The binder covers a surface of the antibiotic biosynthesis monooxygenase from Halobacteria where a helical stretch runs through a short loop into a β-strand. It is an antibody Fv whose heavy chain lies mainly along the helical part, while its light chain meets the loop and the strands. All structures and binding effects described here are predicted by computation, and none has been measured.

Target sequence: MIVINATLPIDPDQRDQALELIQKTAAQYREDDGTIEFQASTDIDNPNHVNFFECYEDEAALEQHRQSDHYEEFGRSIAEFLVGKPEITRYDVESTTEIEV

Starting design: VH: QVQLVQSGGEVKKPGASVKVSCKASGYTFTRGAISWVRQAPGQGLEWMGWILSGGGIANYEQKFQGRVTMTTDTSTGTAYMELRSLTSDDTAVYYCARGEGDDIWTWLGAEFGVWGQGTTVTVSS VL: DIQLTQSPDSLAVSLGERATINCKSSQSLRSYNRRKSYLAWYQQKPGQPPKLLIYWADKLESGVPDRFSGSGSGTDFTLTISSLQAEDVAVYYCQQDKMLPSTFGGGTKVDIK

The predicted pose of the binder on its target:
Amino acid sequence: MIVINATLPIDPDQRDQALELIQKTAAQYREDDGTIEFQASTDIDNPNHVNFFECYEDEAALEQHRQSDHYEEFGRSIAEFLVGKPEITRYDVESTTEIEV
Amino acid sequence: QVQLVQSGGEVKKPGASVKVSCKASGYTFTRGAISWVRQAPGQGLEWMGWILSGGGIANYEQKFQGRVTMTTDTSTGTAYMELRSLTSDDTAVYYCARGEGDDIWTWLGAEFGVWGQGTTVTVSS
Amino acid sequence: DIQLTQSPDSLAVSLGERATINCKSSQSLRSYNRRKSYLAWYQQKPGQPPKLLIYWADKLESGVPDRFSGSGSGTDFTLTISSLQAEDVAVYYCQQDKMLPSTFGGGTKVDIK
């Protein structure tokens, strides 16, 4: 299983437009084969930072996602809303356990 | 192997325009961006802006707003930078550059691992 | 905009001695997850494009000799050449890419003493 954490620094003057695009994009990405989870959230301490939490079954699923037309379309569409460098971290996960609460 | 090959040097008169080309190879051209950096004789490096290779979206440094246009031709894998209303202060070597890798997010890569050879533009009367 | 100030403007160092170049940023270059700093170092020789030496403040680019090292975080950064070689005579630039527009330091010329 592959986990991706991404942070996008958004132009505060265009925040609402960027969030609308991100919300639509997240809905599309959740439908991709091999995508386990795709969540977008805002940072409480940095409300103009959007964080992505992404889970993919394997390398093939991640590669299919990165080669998709809507992955490329999002990258081009979001670019005008960014004020700095996106930050992306990959985690290779060997196992996961649901914790009962 | 990722390579950037630029057009040859040019001599221009004040008030003219110059258009520099940067032909990319060795990666998926549409998945990144090209940045343009210039260097006046004896001076430091100056970032001019970037353009997404697969689209018409560009971000220009404020100093060049209104005088610069960056474009791409995806069929040839070529980026262009046009600078208008030239003055002697625009005499410089112009570089295209990009980050390493072939992800769409490399368009923000300021770790410029790949540079064109440079294009000398001389503006004199 | 984030301004980068390099010091010194030039230095002369004997062959085999240590060269130290400083870069100071007007704002923190620390990444959002705080694990790295978005500062790069370049070497430039006459008639050549810049060559990337160090990225993320302290990571050595592939193919660069290990006598080059970077250190620092936040706003204060250092490029060190542990034992200067004749081929290291060049101008050195720092660069930030945390925020648009990307900016460069003014450069430091390194010569043999």

Numbering is sequential along each chain and follows no antibody scheme. Binder residues are marked heavy or light, and unmarked residues belong to the target. Each round mutates the current lead, initially the starting design, and is compared with it.

Round 1 combines heavy I104M/E111Y with light N33H. In CDR-H3, heavy I104 packs against Y71, E72 and G75, and heavy E111 forms a salt bridge with K85; in CDR-L1, light N33 touches E87. Predicted binding is reduced. The histidine adds hydrogen bonds to T7 and T89, but the methionine keeps only Y71 and the salt bridge disappears, losses that probably outweigh the gain.

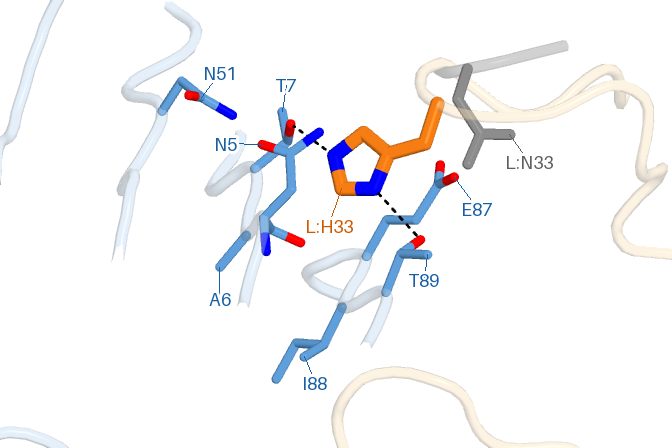
Light N33H (old side chain gray, new orange) beside target residues T7, E87 and T89 (blue). Only one of the repeated predictions is pictured each time, with dashes for its possible hydrogen bonds; the discussion ignores those that don't recur across predictions.

Round 2 introduces heavy W105L and light N33D/L100K. Heavy W105 hydrogen-bonds to Y71 and lies against F74, G75, I78, P86 and I88, light N33 touches E87, and light L100 in CDR-L3 bonds backbone to backbone with V83. Computed binding is about the same, and the lead stands. The leucine touches only Y71 and I88, and the aspartate sits near the like-charged E87. The lysine's new hydrogen bonds to the backbone of A79 and L82 may compensate.

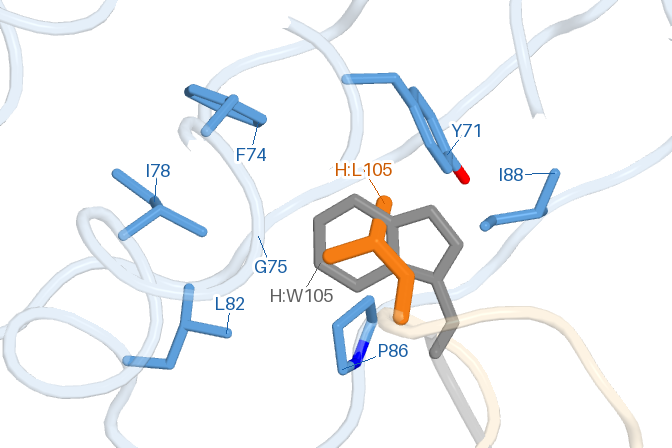
Heavy W105L with Y71, F74, I78, P86 and I88.

Round 3 makes heavy D103K/E111Q and light S31E. Heavy D103 pairs with R66 and hydrogen-bonds to Y71, heavy E111 pairs with K85, and light S31 hydrogen-bonds to E87. The combination is expected to hurt. Both salt bridges vanish, the lysine faces R66 and the new glutamate faces E87, so repulsion is a likely cause.

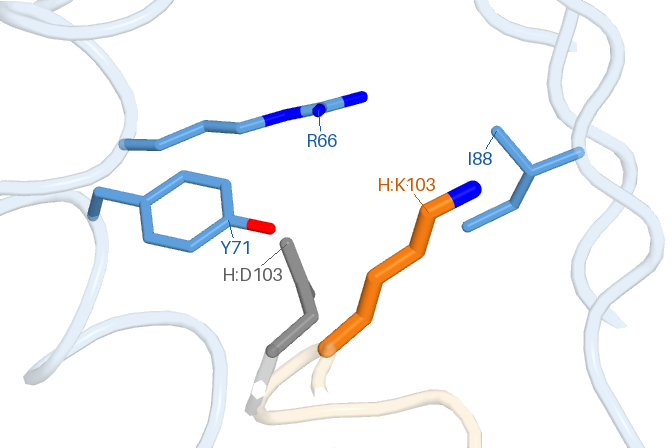
Heavy D103K near R66 and Y71.

In round 4, heavy I104V/L108F accompanies light S31D. Heavy I104 rests on the helix, heavy L108 on K85 and P86, and light S31 bonds to E87. Computed binding goes down. Although the phenylalanine also reaches L82 and G84, the valine loses E72, and light Y32 loses its packing on T7 and P9. Another acid beside E87 may be part of the cost.

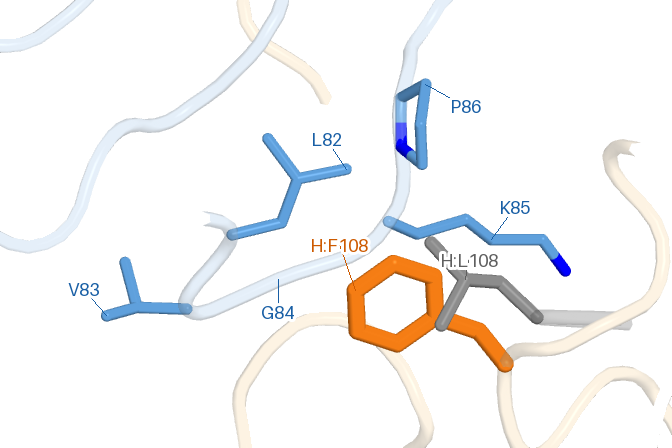
Heavy L108F against the target from L82 to P86.

Round 5 applies heavy G54Y/W105L/G109F. Heavy G54 in CDR-H2 only grazes R76, heavy G109 grazes K85, and heavy W105 spans the patch between Y71 and I88. Predicted binding is improved, and this design becomes the current lead. The tyrosine packs on R76, while the phenylalanine covers L82 through P86 and hydrogen-bonds to K85 through its backbone. The leucine keeps just P86 and I88, so the gain plausibly comes from aromatic rings covering surface that glycines left bare.

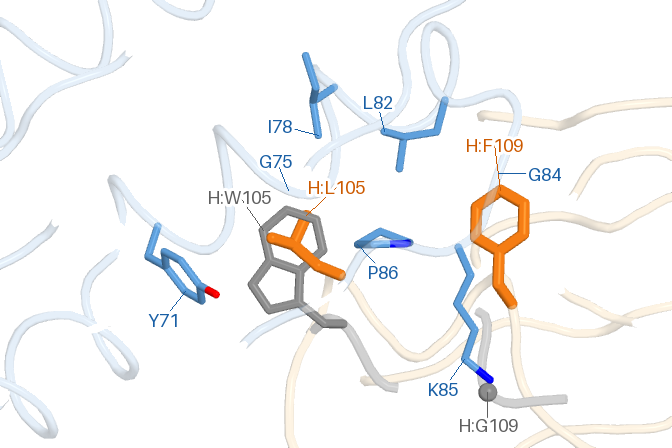
Heavy W105L/G109F with Y71, I78, L82, K85 and P86.

Round 6 joins heavy I57T to light Y32R/L100Y. Heavy I57 skims R76, A79 and E80, and light L100 holds V83. Light Y32 lies across T7, P9, H49, K85 and E87. By the model, the variant is less likely to bind. The threonine packs on E80 and the new tyrosine retains V83. The arginine finds D43 and N51 but gives up the ring's broad packing, probably a poor exchange.

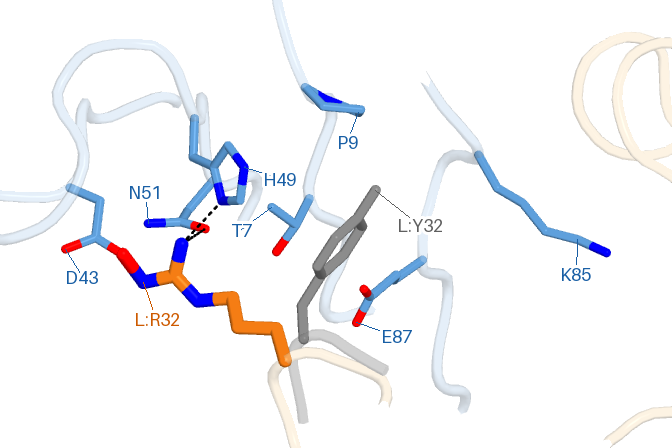
Light Y32R among T7, P9, D43, H49 and N51.

Round 7 tests heavy T30W/D103V with light Y38R. Heavy T30 in CDR-H1 brushes R76, heavy D103 binds R66 and Y71, and light Y38 packs on K85 and hydrogen-bonds to E87. Computed binding falls sharply. The tryptophan finds no stable partner, and the valine cannot replace the aspartate's polar bonds. The arginine pairs with E87 but brings positive charge close to K85, which may explain why heavy F109 loses its bond there.

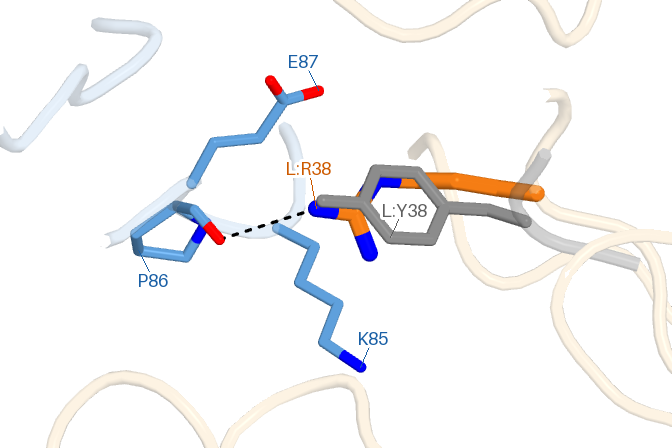
Light Y38R beside K85, P86 and E87.

Round 8 brings heavy Y54N/L108V and light D97N. Heavy Y54 packs on R76, heavy L108 now rests on A79, and light D97 forms a salt bridge with K85. Predicted binding is essentially unchanged, and the lead is kept. All three replacements make little or no contact, which suggests that the original interactions are individually dispensable.

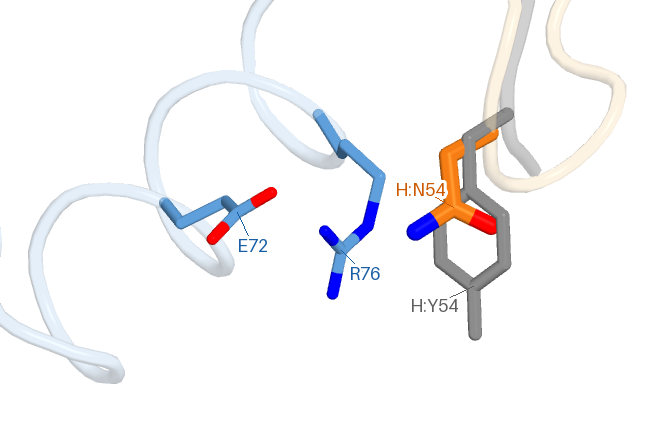
Heavy Y54N near E72 and R76.

Round 9 combines heavy Y54A with light N33K/D97F. Heavy Y54 and light D97 engage R76 and K85, while light N33 touches E87 and hydrogen-bonds to T89. The result is inferior by the score. The alanine scarcely reaches R76, the phenylalanine packs on K85 without balancing its charge, and the lysine trades T89 for T7 and N51. Given round 8, that trade or lost heavy-chain packing on Y71, E72 and A79 may be responsible.

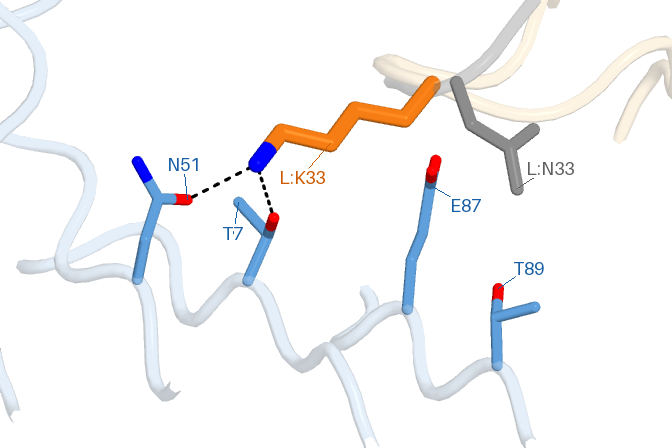
Light N33K with T7, N51, E87 and T89.

Round 10 shortens side chains through heavy L52V/L108A and light R35K. Heavy L52 and L108 pack on R76 and A79 respectively, and light R35 hydrogen-bonds to Y91. Predicted binding is reduced. The valine still meets R76, but the alanine and lysine lose touch with the target. Arginine's longer reach and branched polar tip may be what secures Y91.

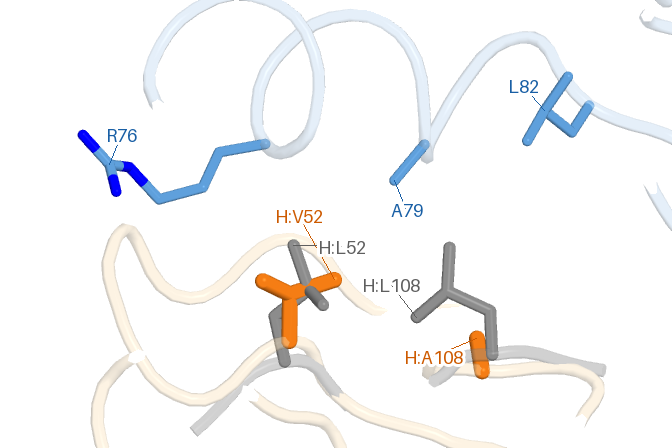
Heavy L52V/L108A with R76, A79 and L82.

Round 11 makes heavy I57T/E100D/I104P. Heavy I57 skims the helix, heavy E100 has no persistent contact, and heavy I104 packs on Y71, E72, G75 and R76. Computed binding goes up, and the variant takes over as the current lead. The threonine meets E80, the aspartate stays clear of the target, and the proline keeps Y71 and E72, while heavy L105 gains Y71 and F74. Proline may stiffen CDR-H3 in a useful shape, though its contribution is not isolated.

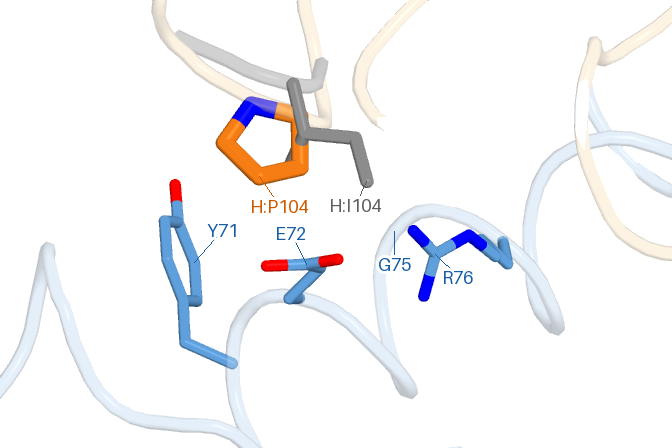
Heavy I104P along Y71, E72, G75 and R76.

Round 12 introduces heavy T30V/L52P/F109L. In this lead, heavy T30 hydrogen-bonds to R76 through its backbone, heavy L52 packs on R76 and A79, and heavy F109 covers L82 through P86. The model makes this design much less likely to bind. The valine and proline disengage, and the leucine retains only G84 and K85, so the grip probably loosens on helix and loop together.

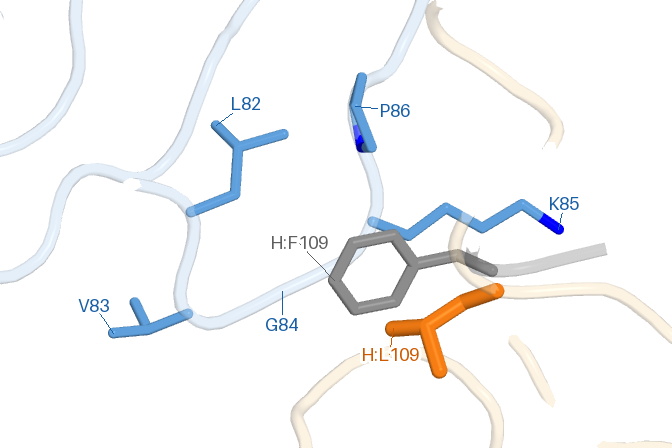
Heavy F109L against the target from L82 to P86.

In round 13, heavy W107D joins light Y32R/D97N. Heavy W107 lies on E72 and R76, light Y32 spreads over the strands, and light D97 pairs with K85. These mutations are expected to hurt. The aspartate makes no lasting contact, and the asparagine hardly reaches K85. The arginine engages T7 and D43 but again abandons P9 and H49. Losing aromatic packing on both chains is a plausible cause.

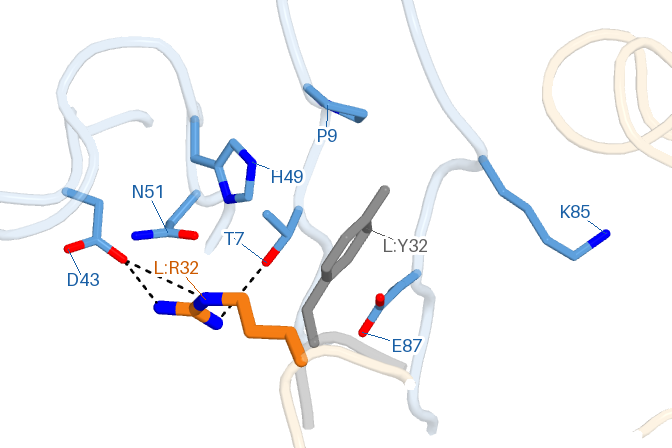
Light Y32R with T7, P9, D43, H49 and E87.

Round 14 applies heavy T30P/D103L/P104A. Heavy T30 bonds to R76, heavy D103 bonds to Y71, and heavy P104 packs on Y71 and E72. Computed binding goes down. The new proline loses R76, the leucine merely packs on R66, and the alanine keeps only Y71. Heavy L105 also leaves Y71, suggesting a weaker hold on the helix.

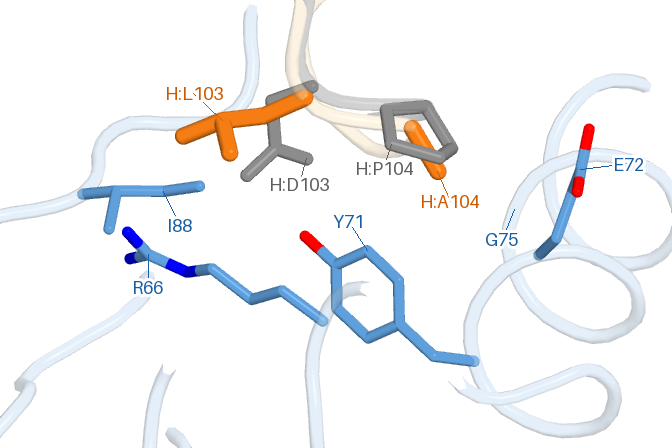
Heavy D103L/P104A near R66, Y71 and E72.

Round 15 pairs heavy L105M/L108F with light S31Y. Heavy L105 touches Y71, F74, P86 and I88, heavy L108 touches A79, and light S31 bonds to E87. Predicted binding holds roughly level, so the lead remains. The methionine gains L8 but loses I88, and the phenylalanine adds L82. The new tyrosine takes over P9 and the K85 backbone from light Y32, so contacts seem largely to be redistributed.

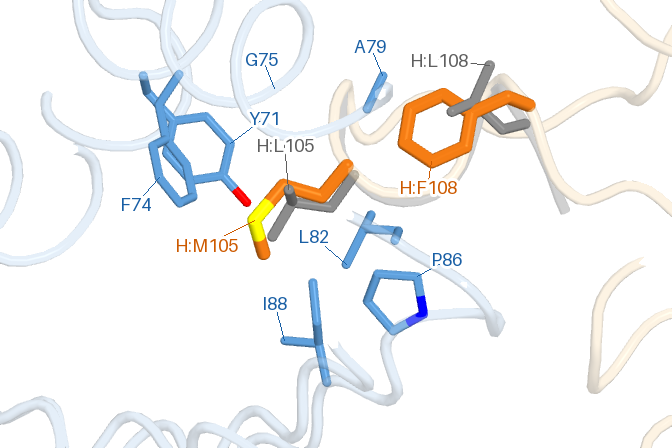
Heavy L105M/L108F with Y71, F74, A79, L82 and P86.

Round 16 tests heavy L52I/D102G/L108E. Heavy L52 packs on R76 and A79, heavy D102 has no stable partner, and heavy L108 rests on A79. The design is far inferior by the score. The isoleucine only brushes A79, the other replacements make no steady contact, and heavy T30 and W50 lose the helix. Glycine may loosen CDR-H3, and glutamate probably suits the nonpolar surface around A79 poorly.

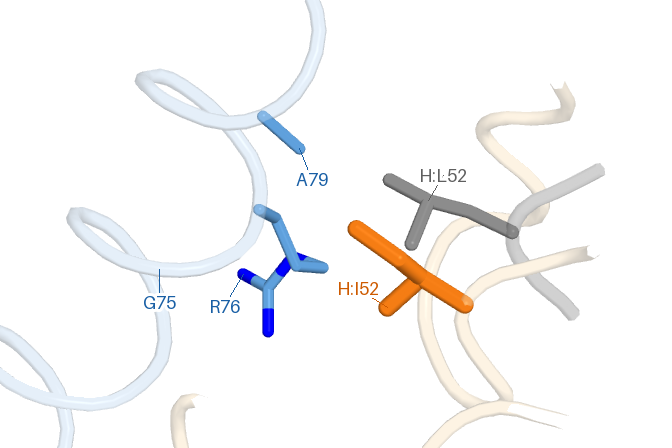
Heavy L52I beside G75, R76 and A79.

Round 17 makes heavy Y54N/P104D and light R35S. Heavy Y54 packs on R76, heavy P104 on Y71 and E72, and light R35 bonds to Y91. Predicted binding is greatly reduced. The asparagine keeps R76, but the serine loses Y91, and the aspartate turns to R66 and I88. Heavy R31 loses its salt bridge with E72 and heavy D103 its bond to Y71, suggesting that the heavy chain shifts out of place.

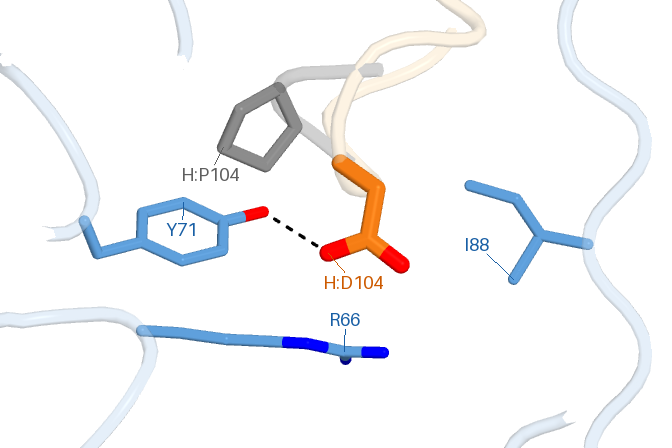
Heavy P104D with R66, Y71 and I88, the old binder laid onto the new pose.

The best design overall comes from round 11 and carries heavy G54Y/I57T/E100D/I104P/W105L/G109F with the original light chain. Its predicted binding is far better than that of the start, and its interface is modelled with confidence.

Final design: VH: QVQLVQSGGEVKKPGASVKVSCKASGYTFTRGAISWVRQAPGQGLEWMGWILSYGGTANYEQKFQGRVTMTTDTSTGTAYMELRSLTSDDTAVYYCARGDGDDPLTWLFAEFGVWGQGTTVTVSS VL: DIQLTQSPDSLAVSLGERATINCKSSQSLRSYNRRKSYLAWYQQKPGQPPKLLIYWADKLESGVPDRFSGSGSGTDFTLTISSLQAEDVAVYYCQQDKMLPSTFGGGTKVDIK

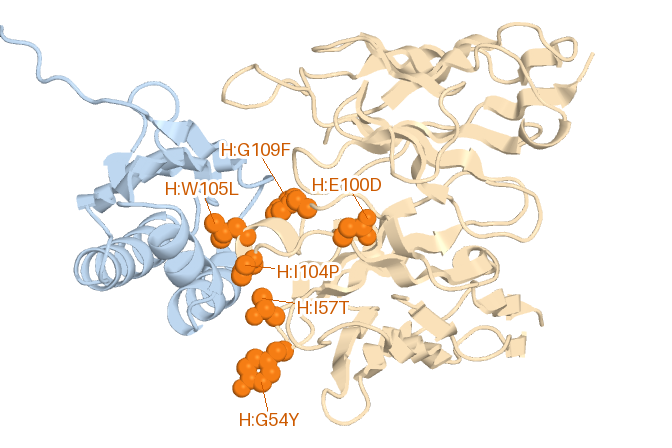
The final complex, with the target pale blue, the binder pale orange and the side chains that differ from the start as orange spheres.

Because mutations come in groups, the preference at any single position is an inference. The predictions favor broad aromatic cover from heavy F109 on L82 through P86, from light Y32 on T7, P9 and H49, and from heavy W107 on E72 and R76. Along the helix they favor leucine at heavy 52, proline at heavy 104 and a medium-sized hydrophobic residue at heavy 105, while heavy 54 and 108 tolerate some variation. The polar contacts to keep are heavy T30 with R76, heavy R31 with E72, heavy D103 with Y71, heavy E111 with K85, light Y38 with E87 and light R35 with Y91. The predictions argue against acids at light 31 beside E87, positive charges facing R66 or K85, acids at heavy 104, 107 or 108, and trading broad packing for an isolated salt bridge.